# Mutations in a minibinder against a Salmonella phage terminase

The target is the ATPase subunit of a phage terminase from Salmonella enterica I.

Target sequence (possibly a single domain): MAKYSDELKEAARTLYIKSWTPKDIAQELNIPPRTIYHWADVGKWASLLPVESVENVIARRIDPCC

Starting binder sequence: PSPDEIVDILAERGGEKLKEEGPEAWDTVIDELAEYPQSIGEEAADNIIDASEDQLKNNPEAAIKAARKFKEKGLPMAKIAIINRFL

Predicted complex (target, then binder):
Amino acid sequence: MAKYSDELKEAARTLYIKSWTPKDIAQELNIPPRTIYHWADVGKWASLLPVESVENVIARRIDPCC
Amino acid sequence: PSPDEIVDILAERGGEKLKEEGPEAWDTVIDELAEYPQSIGEEAADNIIDASEDQLKNNPEAAIKAARKFKEKGLPMAKIAIINRFL
Repeated sequence: MAKYSDELKEAARTLYIKSWTPKDIAQELNIPPRTIYHWADVGKWASLLPVESVENVIARRIDPCC
Repeated sequence: PSPDEIVDILAERGGEKLKEEGPEAWDTVIDELAEYPQSIGEEAADNIIDASEDQLKNNPEAAIKAARKFKEKGLPMAKIAIINRFL
């Protein structure tokens, strides 16, 4: 049985897409992190992550100058 | 075994391998994690990243390579965790 409301799951999904880690999401929503990882796997949330955002984050953060 | 137990085993094994072999072991560790369901692989990876904090802080080149490999192997949350914590 689902312990968590659909609204809570949707909130977690929104944060996941915004590149929050499941541990941060779990703390914010008071949910076990394992639940977030499970939801992401079942719902294929990784396919929703912005690819361009990832490359921009790496390039910006990897450059130690400035 | 339960998903929890699998995650714990993978995290312990990966952490020991990185401690023993150093940052070059990330390639092997990530390949192993990628063979498991994404939920298991990502949670284990996050635990290994947390356990390897000192190594990643002291070796940003290894952190960058690991983050890229996590993305290539379909483990984007582990990649994000490295970027956010150490890069």

All structures and binding effects described here are predicted by computation rather than measured.

Trial 1. The mutation Glu43→Met, in binder helix 3, replaces a residue that lies against target Arg34 and Tyr37 and forms a salt bridge with the arginine. It is predicted to improve binding and becomes the running best. Met43 touches both residues without the salt bridge, and binder Met77 gains contact with target Thr21. A flexible, nonpolar side chain may fit well between the tyrosine ring and the arginine's aliphatic stem.

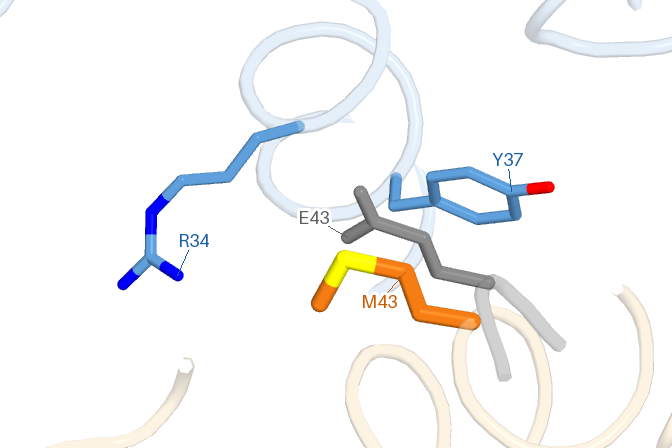
Glu43→Met beside target Arg34 and Tyr37, with the old side chain gray, the new one orange and target residues blue. Dashes in these pictures mark polar contacts in a single prediction; the discussion ignores those that don't recur across predictions.

Trial 2. Glu35→Lys, Met43→Glu and Lys71→Gly are combined. Glu35 has no stable target contact, Met43 rests on target Arg34 and Tyr37, and Lys71 hydrogen-bonds to the backbone of target Glu52. The result is a large predicted loss, and the binder cannot be placed reliably. Reversing the favored methionine substitution probably contributes, although the three effects are not separated.

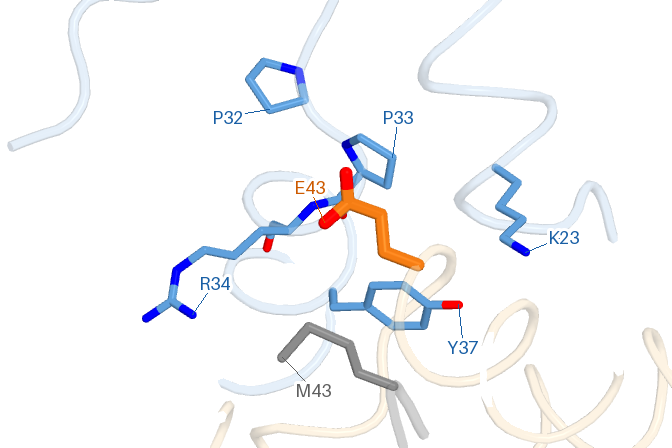
Met43→Glu, superimposed on the earlier pose, near target Lys23, Arg34 and Tyr37.

Trial 3. Leu87→Lys changes the binder's C-terminal residue, which contacts target Ile58. The calculation disfavors it and yields no dependable binding geometry. A charged side chain is plausibly a poor partner for this hydrophobic spot.

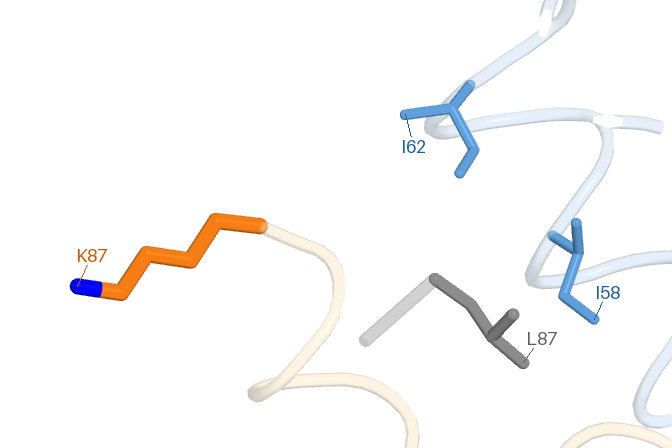
Leu87→Lys, superimposed on the earlier pose, near target Ile58 and Ile62.

Trial 4. Gln38→Tyr alters a helix 3 residue that only grazes target Tyr16, Ala40, Asp41 and Ala46. It is predicted to impair binding. Tyr38 hydrogen-bonds to Tyr16 and lies against Asp41 and Ala46, but binder Ser39 loses its hydrogen bonds and packing with Asp41. The bulky ring appears to displace interactions worth more than those it adds.

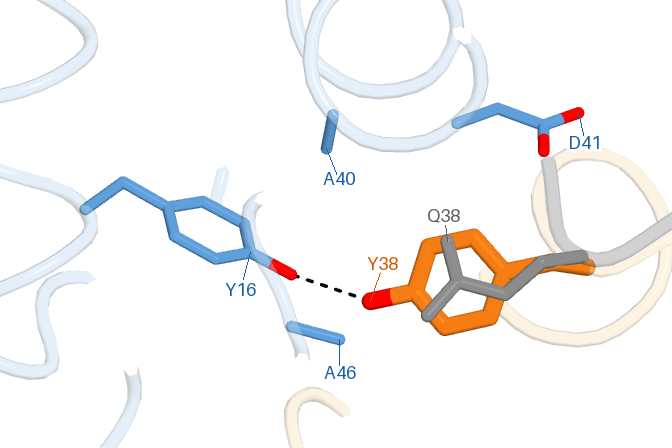
Gln38→Tyr with target Tyr16, Ala40, Asp41 and Ala46.

Trial 5. Glu42→Lys, Met43→Ser and Leu87→Thr are made together. On the target, Glu42 touches Tyr37, Met43 touches Arg34 and Tyr37, and Leu87 touches Ile58. The combination is strongly disfavored by the calculation, and its docking is uncertain. Serine and threonine offer less nonpolar surface, which may matter, as may the charge reversal at position 42.

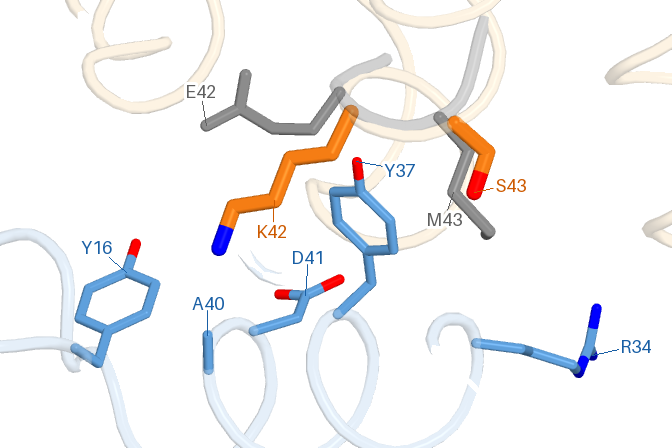
Met43→Ser and Glu42→Lys, superimposed on the earlier pose, near target Arg34, Tyr37 and Asp41.

Trial 6. Pro1→Ser, Pro3→Glu and Lys17→Leu alter the binder's N-terminus and helix 1. Of the original residues, only Pro3 consistently touches the target, at Arg34. A large predicted gain makes this variant, which retains Met43, the running best. Ser1 hydrogen-bonds to Arg34 and Glu3 forms a salt bridge with it, while Leu17 makes no lasting contact and binder Met77 leaves target Thr21. Polar pairing with the arginine is the likeliest explanation, though the gain belongs to the set.

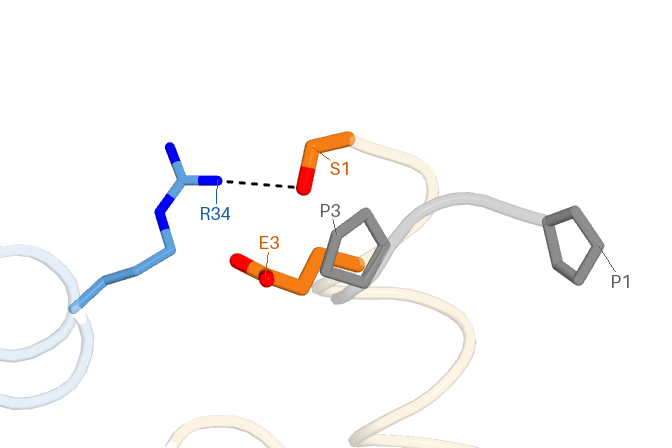
Pro3→Glu and Pro1→Ser with target Arg34.

Trial 7. Asp46→His replaces a helix 3 residue that lies against target Lys23 and forms a salt bridge with it. The predicted loss is large. His46 still touches the lysine, but the salt bridge disappears, as do the bridge from binder Asp50 to Lys23 and the hydrogen bond from binder Lys71 to target Glu52. Binder Ile64 and Met77 gain contacts with target Ile58 and Thr21, respectively, which apparently cannot replace the charge pairing.

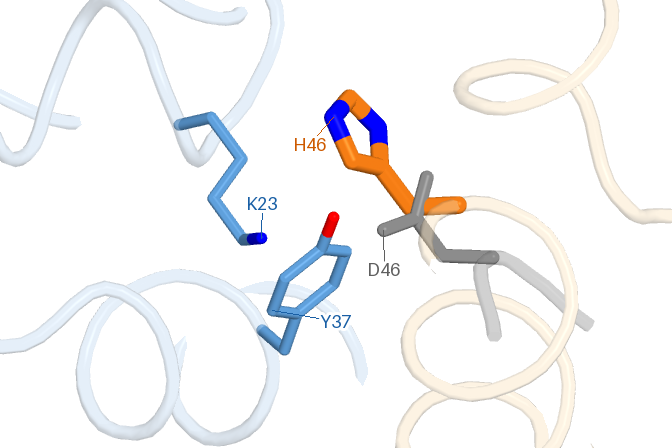
Asp46→His with target Lys23 and Tyr37.

Trial 8. Ile83→Leu, in helix 5, changes a residue that contacts target Val54 and Val57 and makes a backbone hydrogen bond to target Arg61. Predicted binding is essentially unchanged, so the running best stands. Leu83 keeps Val57 and the hydrogen bond and trades Val54 for target Ile58, which binder Leu87 no longer touches. Hydrophobic contact seems merely to be redistributed.

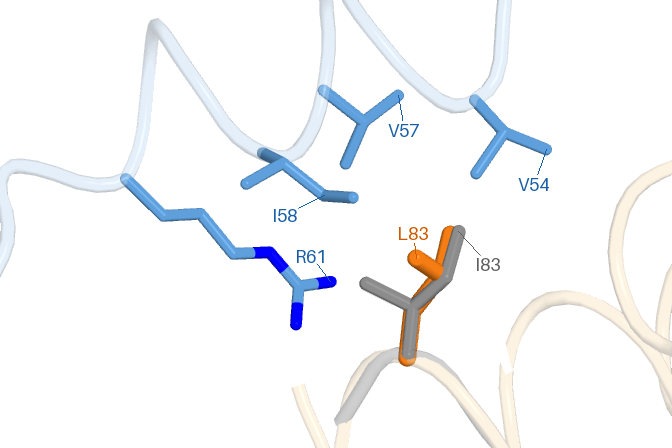
Ile83→Leu with target Val54, Val57, Ile58 and Arg61.

Trial 9. Glu42→Ile and Met43→Leu are joined by Ala81→Gln in helix 5. Glu42 and Met43 both contact target Tyr37, Met43 also meets target Arg34, and Ala81 just brushes target Thr21. The calculation strongly disfavors the set. No reliable complex emerges, so the cause is unclear, but branched side chains may fit poorly around Tyr37, or glutamine may crowd the interface.

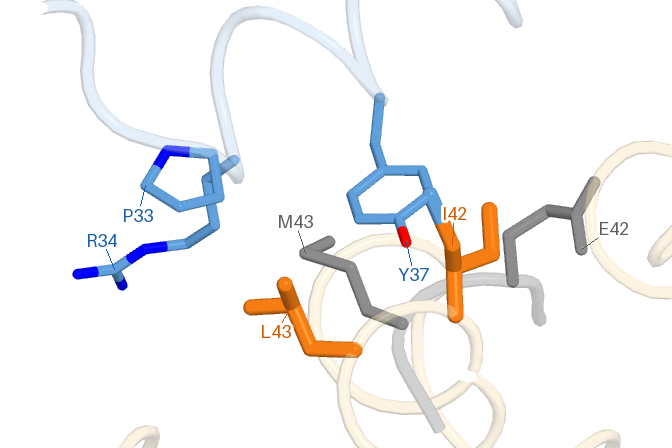
Met43→Leu and Glu42→Ile with target Pro33, Arg34 and Tyr37.

Trial 10. Glu35→Lys is now made alone, at a helix 2 position without a regular target partner. The calculation is indifferent, and the mutation is not kept. Lys35 also finds no partner, although binder Met77 regains target Thr21. This suggests that the loss in trial 2 comes from the other two mutations.

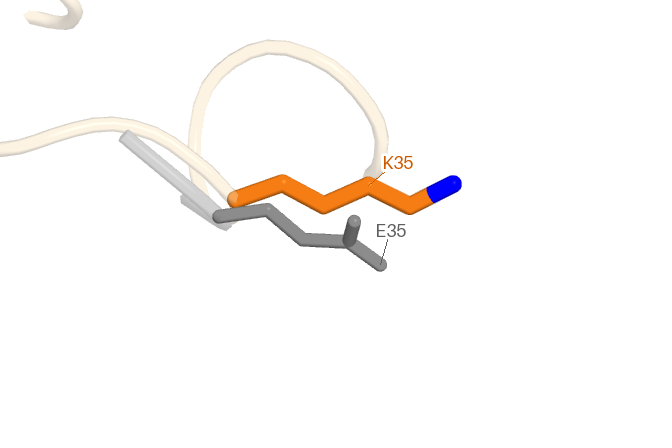
Glu35→Lys, with no target residue near enough to be drawn.

Trial 11. Ala67→Leu and Lys71→Tyr, both in helix 4, accompany Leu87→Phe. The original residues meet target Val54, the Glu52 backbone and Ile58, respectively. Together the mutations are predicted to impair binding severely. Leu67 and Tyr71 both touch Val54, Tyr71 keeps the hydrogen bond to Glu52, and Phe87 moves to target Arg61. Binder Lys79 and Ile83 lose Val54, and binder Pro76 loses target Ala46, suggesting that the added bulk pushes helix 5 out of place.

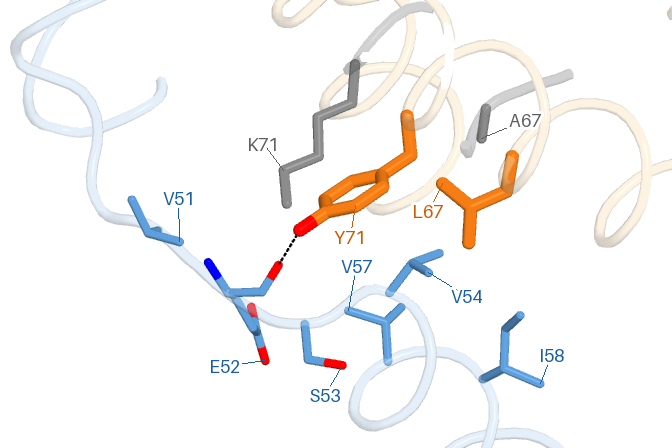
Lys71→Tyr and Ala67→Leu with target Glu52, Val54 and their neighbors.

Trial 12. Asp54→Glu lengthens a helix 3 side chain that has no persistent target contact. The predicted effect is neutral, leaving the running best in place. The new glutamate likewise stays unengaged, which probably explains the result. Elsewhere, binder Met77 picks up target Thr21, and binder Lys71 loses its hydrogen bond to target Glu52.

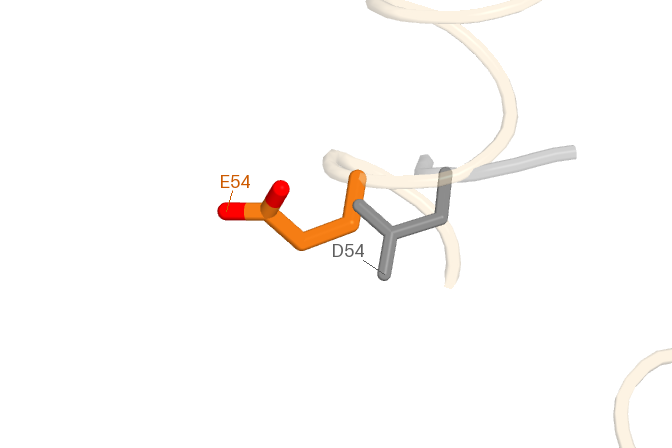
Asp54→Glu, with no target residue close enough to show.

Trial 13. Asp46→Val, Ala67→Pro and Arg68→Leu are combined. Asp46 and Arg68 form salt bridges with target Lys23 and Glu55, respectively, and Ala67 sits against target Val54. A large predicted loss follows, with no trustworthy placement of the binder. Removing the charge at position 46 is a likely cause, given trial 7, and proline may also distort helix 4.

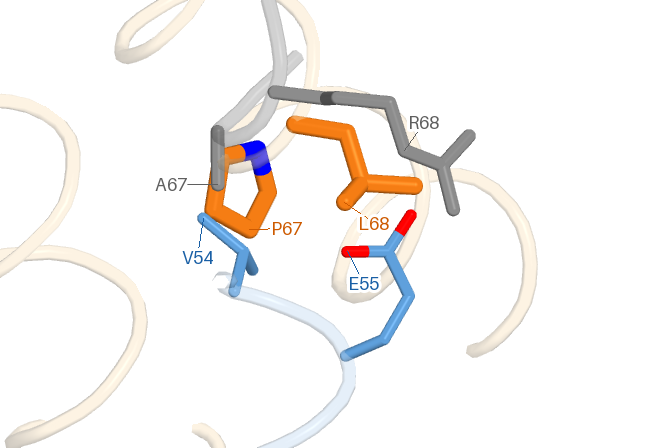
Arg68→Leu and Ala67→Pro with target Val54 and Glu55.

Trial 14. The mutations are Arg68→Gln, Lys79→Leu and Ile83→Val. Arg68 pairs with target Glu55, Lys79 touches target Val54, and Ile83 engages target Val54, Val57 and Arg61. The variant is disfavored by the calculation. Gln68 disengages, Leu79 keeps Val54, and Val83 touches Val57 and Arg61 but lacks the Val54 contact and the backbone hydrogen bond. Binder Met77 also loses target Leu49, so a looser fit of helix 5 may contribute.

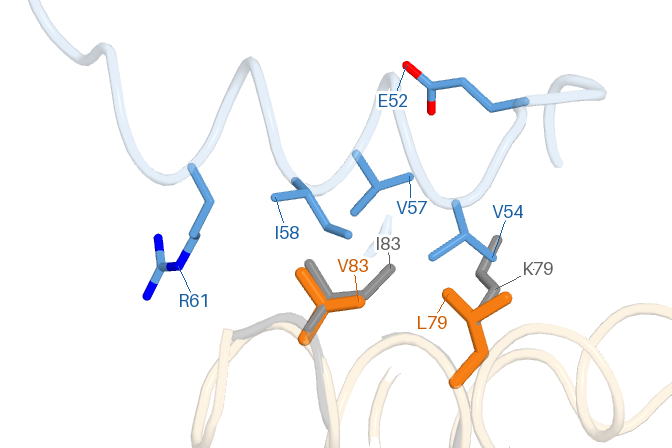
Ile83→Val and Lys79→Leu near target Val54, Val57 and Arg61.

Trial 15. Arg68→Ile replaces the helix 4 residue that forms a salt bridge with target Glu55. Predicted binding stays about level, and the running best keeps its arginine. Ile68 rests against target Val54 instead, so either nonpolar contact compensates or the salt bridge contributes little.

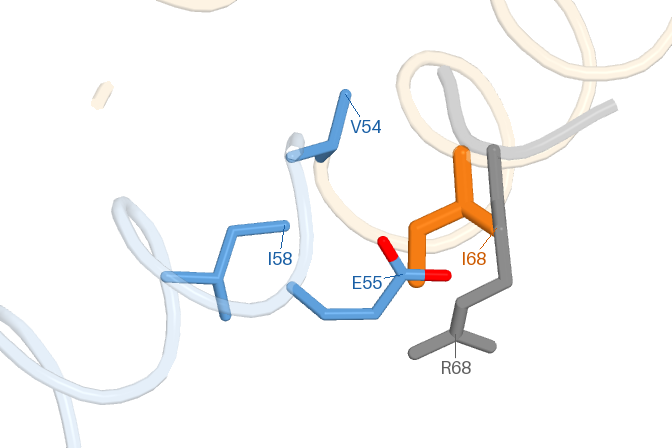
Arg68→Ile with target Val54, Glu55 and Ile58.

Trial 16. Glu3→Phe changes the helix 1 residue that pairs with the charge of target Arg34. The outcome is a predicted loss. Phe3 lies against the arginine without a salt bridge, binder Asp46 loses its packing with target Lys23, and binder Ile64 gains target Ile58. Position 3 seems to suit an acid better than a nonpolar ring, consistent with trial 6.

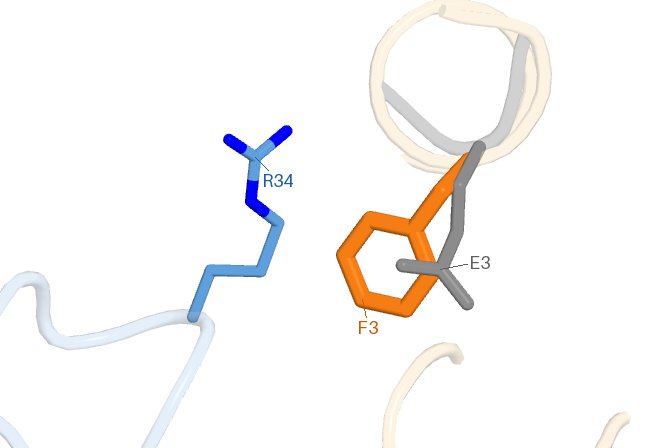
Glu3→Phe with target Arg34.

Trial 17. Gln38→Arg, Glu42→Gln and Leu87→Met are made together. In the running best, Gln38 touches target Asp41 and makes a backbone hydrogen bond to it, while Glu42 and Leu87 contact target Tyr37 and Ile58, respectively. The set is predicted to impair binding greatly. Arg38 forms a salt bridge with Asp41, but the binder shifts, Gln42 and Met87 only skim the target, and binder Ser39 loses Asp41. New hydrogen bonds from binder Asp46 to Tyr37 and from binder Asn47 to target Lys23 apparently do not compensate. As in trial 4, a larger residue at position 38 may dislodge Ser39.

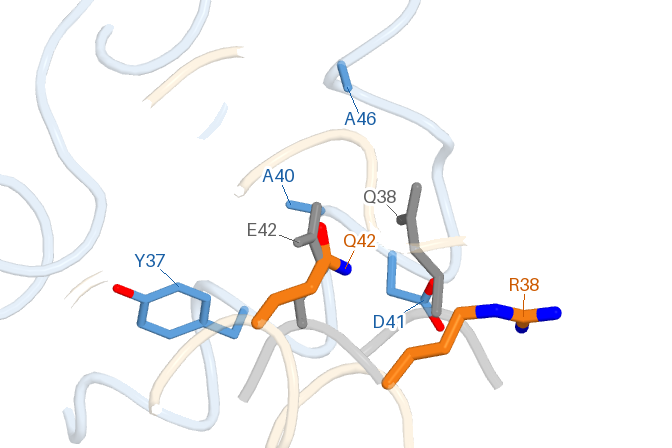
Gln38→Arg and Glu42→Gln with target Tyr37, Ala40, Asp41 and Ala46.

The best design overall is that of trial 6. It carries Pro1→Ser, Pro3→Glu, Lys17→Leu and Glu43→Met, shows a large predicted gain over the start, and has a confidently modelled interface.

Final binder sequence: SSEDEIVDILAERGGELLKEEGPEAWDTVIDELAEYPQSIGEMAADNIIDASEDQLKNNPEAAIKAARKFKEKGLPMAKIAIINRFL

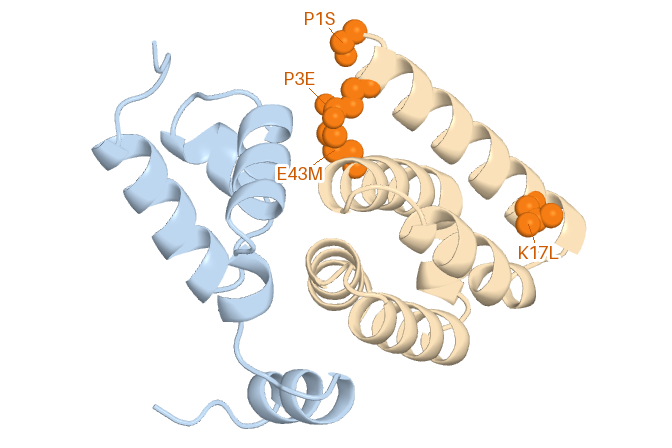
The final complex, with the target pale blue, the binder pale orange and side chains that differ from the start as orange spheres.

The predictions favor a binder that meets the target's Arg34 and Lys23 with acidic side chains: Glu3, accompanied by Ser1, for the arginine, and Asp46 and Asp50 for the lysine. Along helix 3, they favor methionine at position 43 against target Arg34 and Tyr37, with Glu42 alongside, and a small hydrogen-bonding Ser39 at target Asp41.

The rest of the modelled interface is largely nonpolar. Binder Pro76 and Met77, which no trial varies, cover target Tyr16, Pro22, Ala46 and Leu49. Binder Ala67, isoleucine or leucine at position 83, and Leu87 cover target Val54, Val57 and Ile58. Binder positions 35, 54 and 68 tolerate the single mutations tried. The calculations argue against removing the acid at position 3 or 46, placing lysine at 87, enlarging residue 38, or adding bulk at 67, 71 and 87 together.